The target is a nuclear transport factor 2 family protein from actinomycetes, possibly a single domain of a longer chain. Its site combines β-strands with neighbouring loops and the C-terminal tail. The binder is a nanobody, numbered sequentially along its chain. All structures and binding effects described here are computed, not measured.

Target sequence: MNLEERVLRLEAAELARGLLNTYSHVLDDPRPETVAALFAEDAVLTTPSASVRGRAEIQAWYEKAFAADPSRKRHFLVHPRVTWLGDFRVRVESSFLFTGRADRRSVIGWGDYDDVIAVGGEPKFVRKDIVPSLATDLAAGWAL

Starting nanobody: EVQLVESGGGLVQAGGSLRLSCVASGINSSLANMAWYRQPPGNERDWVATIFDDSTKYADSVKGRFTVSRDNAKNTLYLQMNSLEPEDTATYYCWDPLLLIWGQGTLVTVSS

Co-folded model of the target and the binder:
Amino acid sequence: MNLEERVLRLEAAELARGLLNTYSHVLDDPRPETVAALFAEDAVLTTPSASVRGRAEIQAWYEKAFAADPSRKRHFLVHPRVTWLGDFRVRVESSFLFTGRADRRSVIGWGDYDDVIAVGGEPKFVRKDIVPSLATDLAAGWAL
Amino acid sequence: EVQLVESGGGLVQAGGSLRLSCVASGINSSLANMAWYRQPPGNERDWVATIFDDSTKYADSVKGRFTVSRDNAKNTLYLQMNSLEPEDTATYYCWDPLLLIWGQGTLVTVSS
Repeated sequence: MNLEERVLRLEAAELARGLLNTYSHVLDDPRPETVAALFAEDAVLTTPSASVRGRAEIQAWYEKAFAADPSRKRHFLVHPRVTWLGDFRVRVESSFLFTGRADRRSVIGWGDYDDVIAVGGEPKFVRKDIVPSLATDLAAGWAL
Repeated sequence: EVQLVESGGGLVQAGGSLRLSCVASGINSSLANMAWYRQPPGNERDWVATIFDDSTKYADSVKGRFTVSRDNAKNTLYLQMNSLEPEDTATYYCWDPLLLIWGQGTLVTVSS
């Protein structure tokens, strides 16, 4: 791999991690249009409850998700692993931790993201797969 | 779109029993990580019970009296409530913490 390709791939990885960091910040000040703007027009979002295609449909999905649980949340992105796909696209596998708070609820949860990001222009999600592992009230804990 | 619908609430005398149901409808919902909350009149929602895989957890106030179970074939979570006390009077909600969605609630009234 020559120097130009190495630099290209390093820049692509940095842009992709930047998008993921932005995503976490936007989730913590949740506005559906701001989250949807991080997606390509024909992007696909997959969650356990839905597979949604298109920026407008993704915006509607986040609108419903944010309305369903108005708790204050903090999201923490951890250990992204970047794979070059060519054609100005990268795959990023990462984990997330979140906390949520409301009057009598303290929630913690975690899971994984599996993303494809286009980096040829302004970075955009082409595909985002959200795979939650566990979430619980701290009163319950998560010990077996 | 996934929805959670509780049922089985009603009026029961102290010492009685009820079984609540929470039916998950919509696409491929998993019941592996679910919880029950209750909201007494004029109060906030309180945690009641959680099921995570093969493990169940209960608030101290309901241990030994309440049992969570699920029937994956029917996409249904159950809360069996025995030895009911007037303090158990509340609207009961099921909650999917992975999807952050709530059911509409079902009212349980325990009279003395």

At the outset, the binder's CDR3 lies against the target's P132–A135 strand and P48–S49 loop, while CDR2 meets the tail around target L144. In the framework, binder W47 rests on target D137, A139 and A140, and binder D46 forms a salt bridge with target R104. Each trial mutates the working design, the best nanobody so far.

Trial 1 makes S55G in CDR2, and the resulting sequence is predicted to bind about as tightly as the starting design. The serine only grazes target A143 and L144, and glycine makes no lasting contact. The nanobody adopts a different pose with no clear advantage, so the mutation is not kept.

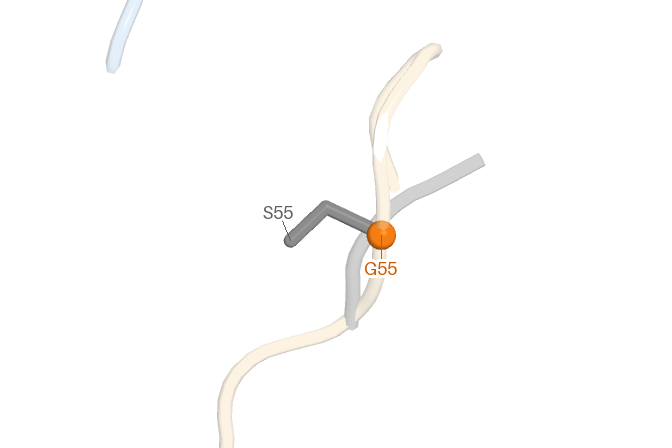
S55G, with the old binder laid onto the new pose and no target residue near enough to draw; close-ups show old side chains in gray, new ones in orange and target residues in blue. Only one of the repeated predictions is pictured each time, with dashes for its possible hydrogen bonds; the discussion ignores those that don't recur across predictions.

Trial 2 combines I27L and N28D in CDR1 with S55N, a variant that should bind less tightly than the working design. Both CDR1 positions lose their faint contact with target P48, and N55 merely brushes target L144. Binder N33 also loses its hydrogen bond to the backbone of target A135, although bonds form elsewhere. No single mutation can be blamed.

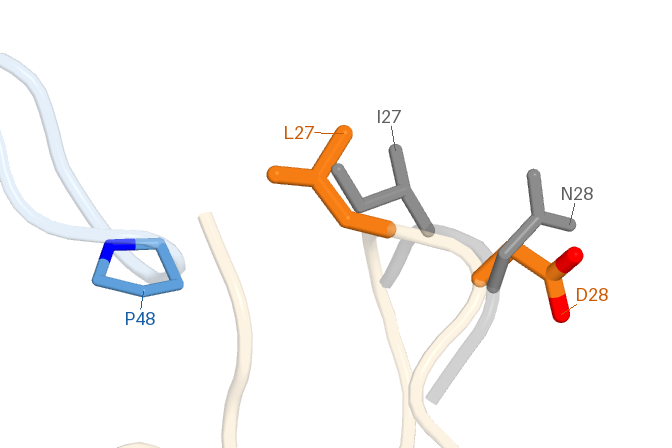
N28D and I27L near target P48, with the old binder laid onto the new pose.

Trial 3 places P97S and L100M in CDR3, and the modelled complex is weaker. The pose changes: position 97 leaves target A135 for D69, while position 100 leaves target D69 and K73 for F98 and P132. Methionine finds nonpolar partners, but this apparently does not make up for the rearrangement.

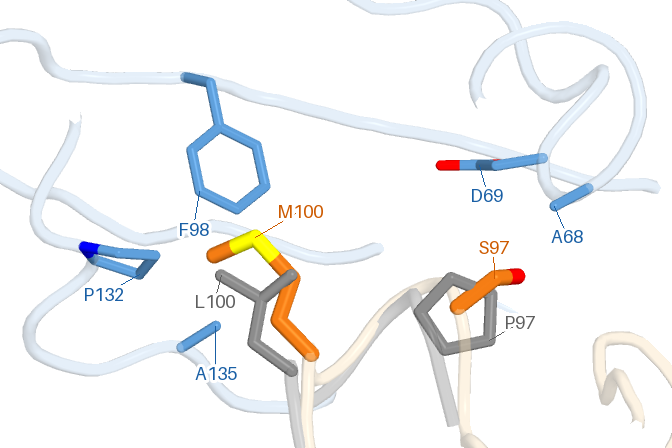
L100M and P97S with target A68, D69, F98, P132 and A135, the old binder laid onto the new pose.

In trial 4, if P97S is paired with L98N, the prediction is impaired binding. The original proline and leucine together cover target P132, L134 and A135. With both replaced by polar residues, no reliable pose emerges, perhaps because too little nonpolar surface remains to seat the loop.

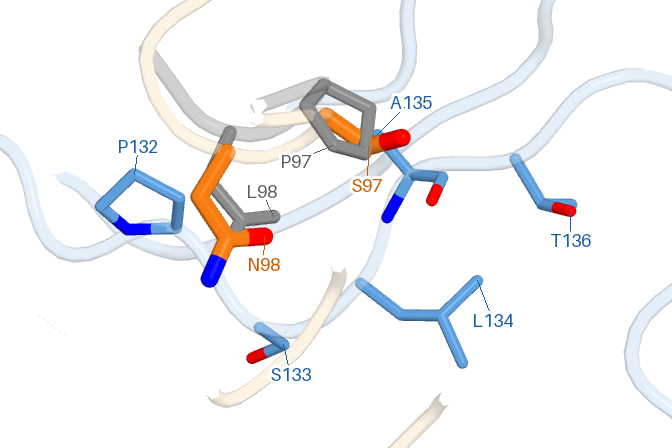
L98N and P97S beside target P132–T136, with the variant laid onto the earlier pose.

With N28R in trial 5, binding is expected to stay about level. The asparagine scarcely reaches target P48 and the arginine finds no stable partner, so the added charge seems to matter little. The starting sequence remains the working design.

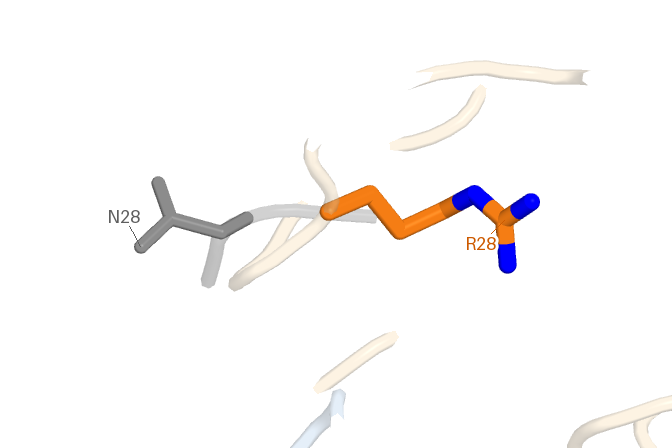
N28R, with no target residue close enough to be drawn.

Trial 6 brings F52I, L98N and L100F: a better binder by prediction, and the new working design. F100 leaves the charged target residues D69 and K73 to lie against T47, W61, I130 and P132, largely nonpolar surroundings that suit an aromatic ring. In CDR2, I52 keeps target L134 and L144 and adds W142. N98 retains only target P132. The mutations share the credit, but asparagine at 98 is evidently tolerable in this company.

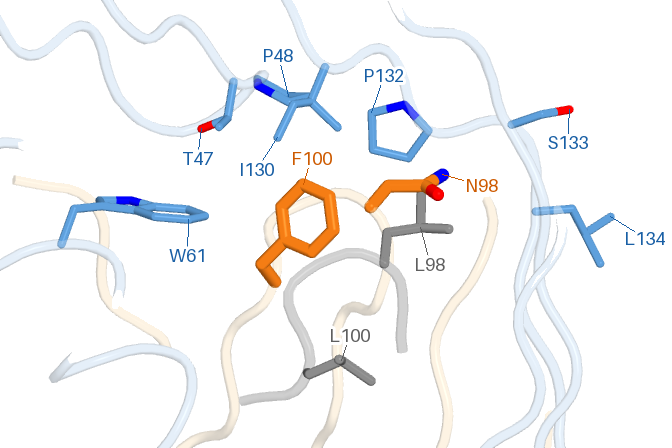
L100F and L98N among target T47, P48, W61, I130 and P132–L134.

Trial 7 introduces I51Y and L99Y, and this sequence is computed to bind more loosely. Y99 still lies on target P48 and S49 but lacks the hydrogen bond that the leucine's backbone made to S49. Y51 loses a marginal contact with target L144, and binder S55 loses its bond to that residue's backbone. The larger rings may displace their loops.

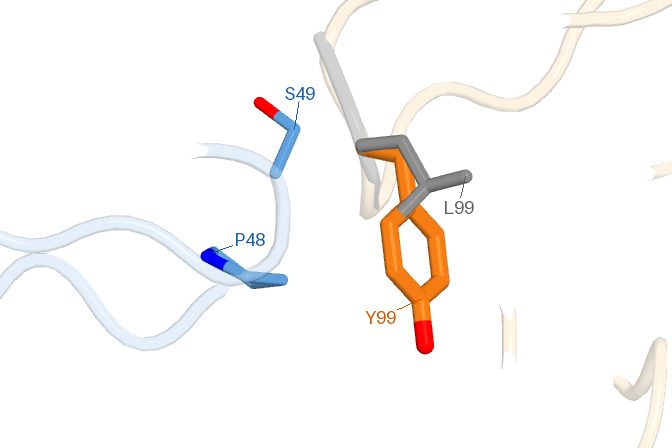
L99Y beside target P48 and S49.

Trial 8 tests K57Y in CDR2, which should bind far less tightly than the working design. The lysine lies along target A140 and L144, whereas the tyrosine variant has no dependable pose. A flexible chain ending in an amine plausibly fits this tail, with its backbone carbonyls, better than a rigid ring.

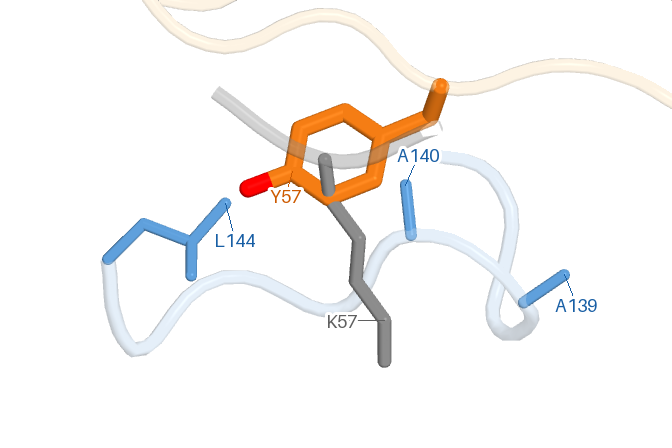
K57Y with target A139, A140 and L144.

Trial 9 joins S30K in CDR1 with P97M. The complex is predicted to be tighter, and both mutations are carried forward. Position 30 has no persistent target contact before or after. M97 lies against target L134 and T136 and forms a backbone-to-backbone hydrogen bond with A135. Unlike proline, it has an amide hydrogen to offer a strand, which may explain the gain. Binder W95 also bonds to the A135 backbone, and F100 reaches target F96 and F98, while binder N33 and Y37 give up hydrogen bonds.

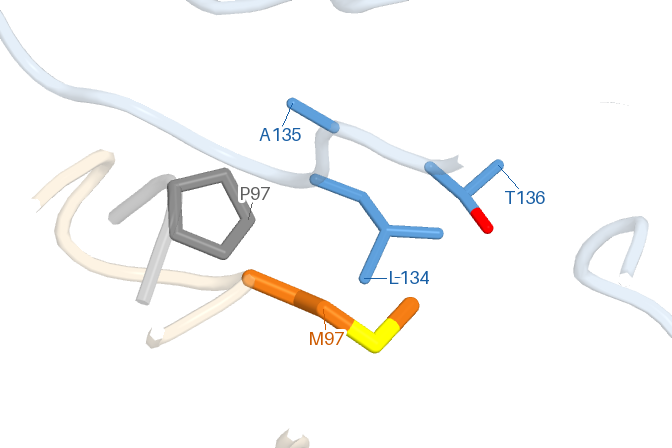
P97M against target L134, A135 and T136.

When S55G is introduced into this background in trial 10, the computed verdict is improvement, and it joins the working design. Contact with target L144 fades and binder W102 leaves target R105, so the contacts do not explain the result. Glycine may ease the CDR2 turn, but its neutral showing in trial 1 suggests that any benefit depends on context.

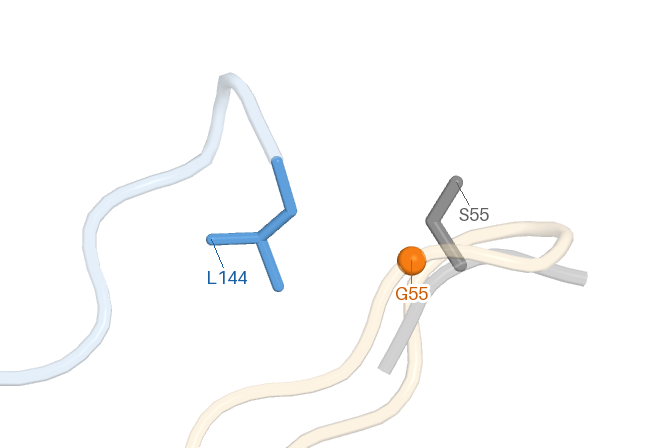
S55G next to target L144.

With M97L, N98F and I101N in trial 11, binding is expected to decrease. Binder F98 spreads over target F98 and P132–A135, but the asparagine's hydrogen bond to the backbone of target S133 is gone. L97 loses the backbone pairing with target A135, and N101 loses a light contact with target S49. Broader packing seems a poor exchange for bonds along the strand.

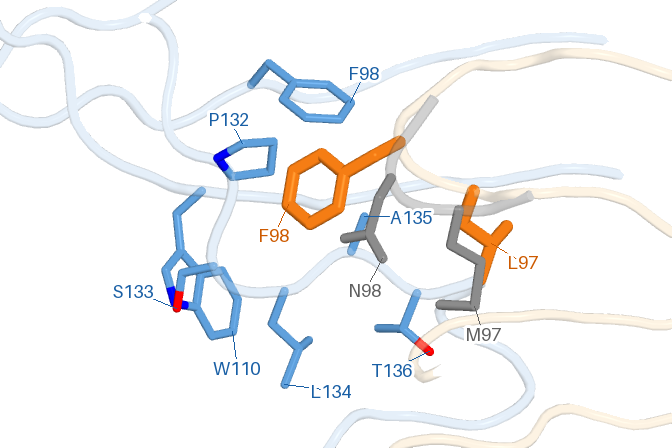
N98F and M97L with target F98, W110 and P132–T136, the old binder laid onto the new pose.

Trial 12 applies A32L, G55S and M97P: a poorer binder in the prediction. Position 32 stays clear of the target, and S55 bonds to the backbone of target L144. The pose shifts, and P97 touches target A135 without pairing with its backbone. The result fits a need for that pairing, although G55S also undoes an earlier gain.

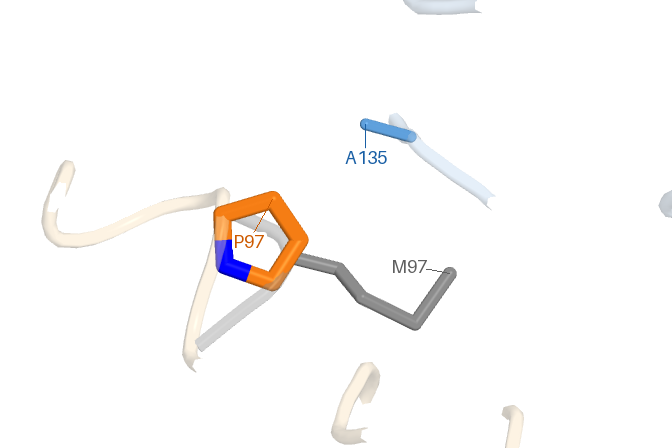
M97P at target A135, with the old binder laid onto the new pose.

Trial 13 makes I52L, and the sequence is modelled to bind with much the same tightness. Leucine keeps target W142 and L144 and adds A143. Either aliphatic isomer appears to suit this nonpolar patch, and isoleucine stays.

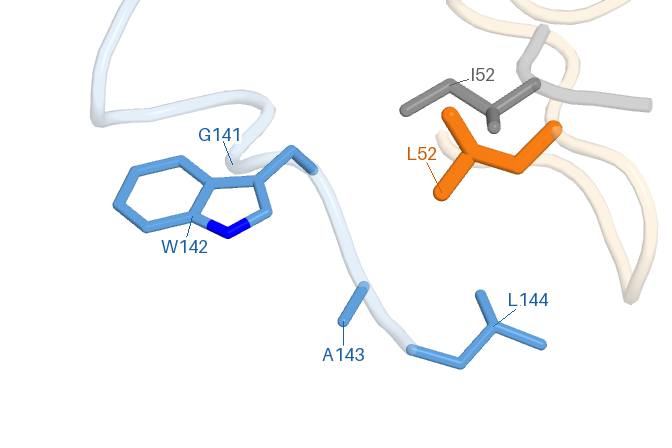
I52L beside target G141, W142, A143 and L144.

Trial 14 pairs S29Y in CDR1 with M97A. The variant should bind more tightly, and it becomes the working design. Alanine gives up the methionine's packing on target L134, A135 and T136 but preserves the backbone bond to A135, suggesting that the main chain matters most here. Neither serine nor tyrosine at 29 holds a target contact, and the contacts leave the gain itself unexplained.

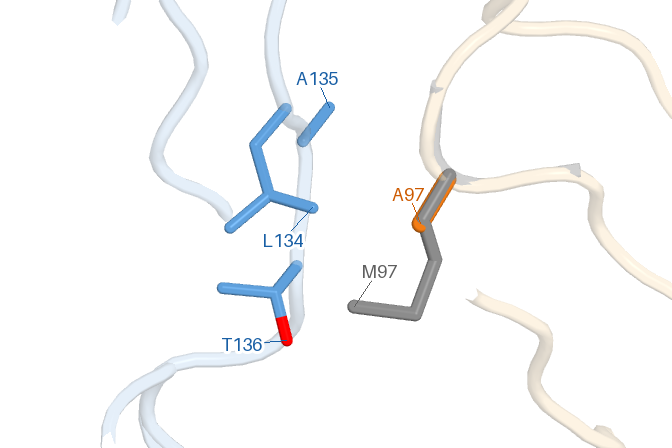
M97A along target L134, A135 and T136.

Trial 15 makes G55P, and the predicted complex is far weaker. Position 55 loses only a slight contact, but binder T50 and I52 both come off target L144, and K57 moves its hydrogen bond from the backbone of target A139 to that of A140. Proline's constrained backbone probably distorts the turn that presents these residues.

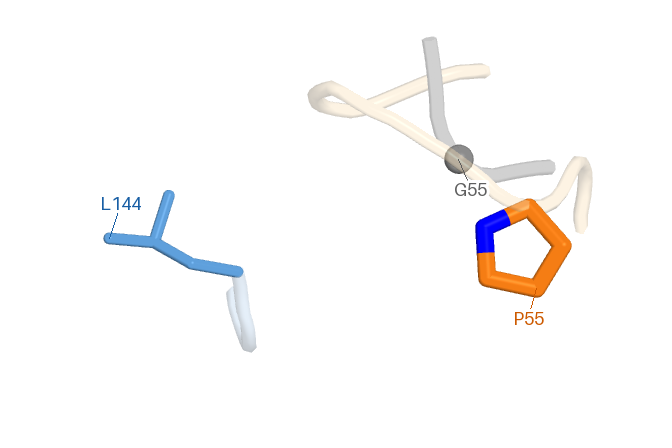
G55P near target L144.

If N98K and F100Y are introduced, as in trial 16, the forecast is severely impaired binding. K98 only skims target P132–L134 and loses the bond to the S133 backbone. Y100 keeps the phenylalanine's packing and adds hydrogen bonds to the backbones of target W110 and L134. The lost asparagine bond, the cost of burying a hydroxyl, or both may outweigh these additions.

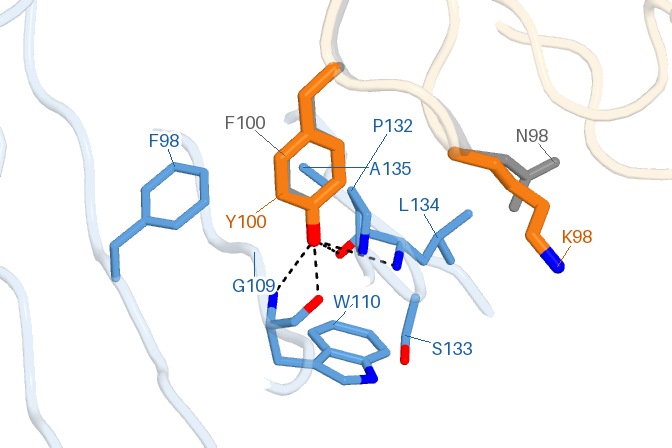
F100Y and N98K with target F98, G109, W110 and P132–A135.

With N33S, I52W and N98R in trial 17, binding is expected to fall steeply. In CDR1, the shorter S33 hardly reaches target L134. W52 keeps target L144 but loses W142, and R98, like lysine, skims the strand without bonding to target S133. The recurrence casts suspicion on long cationic side chains at 98, though neither is tested alone.

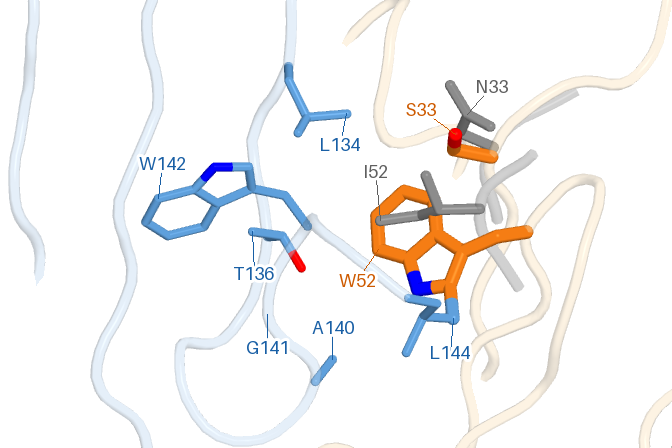
I52W and N33S with target L134, T136, A140, G141, W142 and L144.

The best design overall is that of trial 14, carrying S29Y, S30K, F52I, S55G, P97A, L98N and L100F. It is predicted to bind far better than the starting nanobody, with a confidently modelled interface.

Final nanobody: EVQLVESGGGLVQAGGSLRLSCVASGINYKLANMAWYRQPPGNERDWVATIIDDGTKYADSVKGRFTVSRDNAKNTLYLQMNSLEPEDTATYYCWDANLFIWGQGTLVTVSS

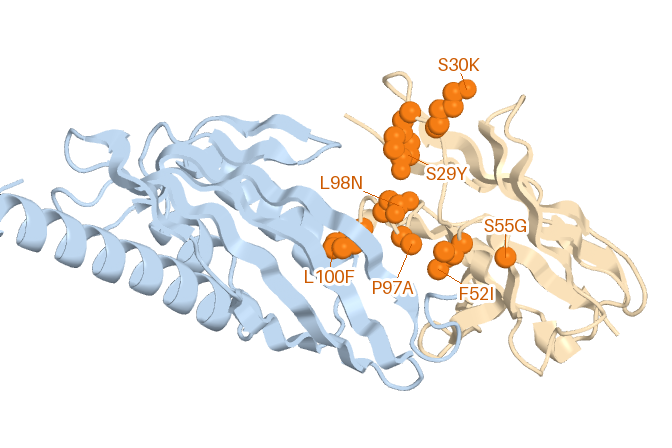
The final complex, with the target in pale blue, the binder in pale orange and side chains that differ from the start as orange spheres.

The predictions favor a CDR3 that hydrogen-bonds along the target's strand, with binder W95 and A97 engaging the backbone of A135 and binder N98 that of S133. Position 97 needs an available backbone amide more than a large side chain. Phenylalanine at 100 suits the nonpolar surface of target F96, F98, P132, L134 and A135, with binder L99 resting on target P48.

Against the target's tail, they favor isoleucine or leucine at 52, glycine at 55 and lysine at 57, supported by the unchanged framework contacts of W47 and D46. The clearest things to avoid are proline at 55 and tyrosine at 57. Proline at 97, phenylalanine, lysine or arginine at 98, and tyrosine at 99 or 100 are also disfavored, though only on the evidence of combined mutations.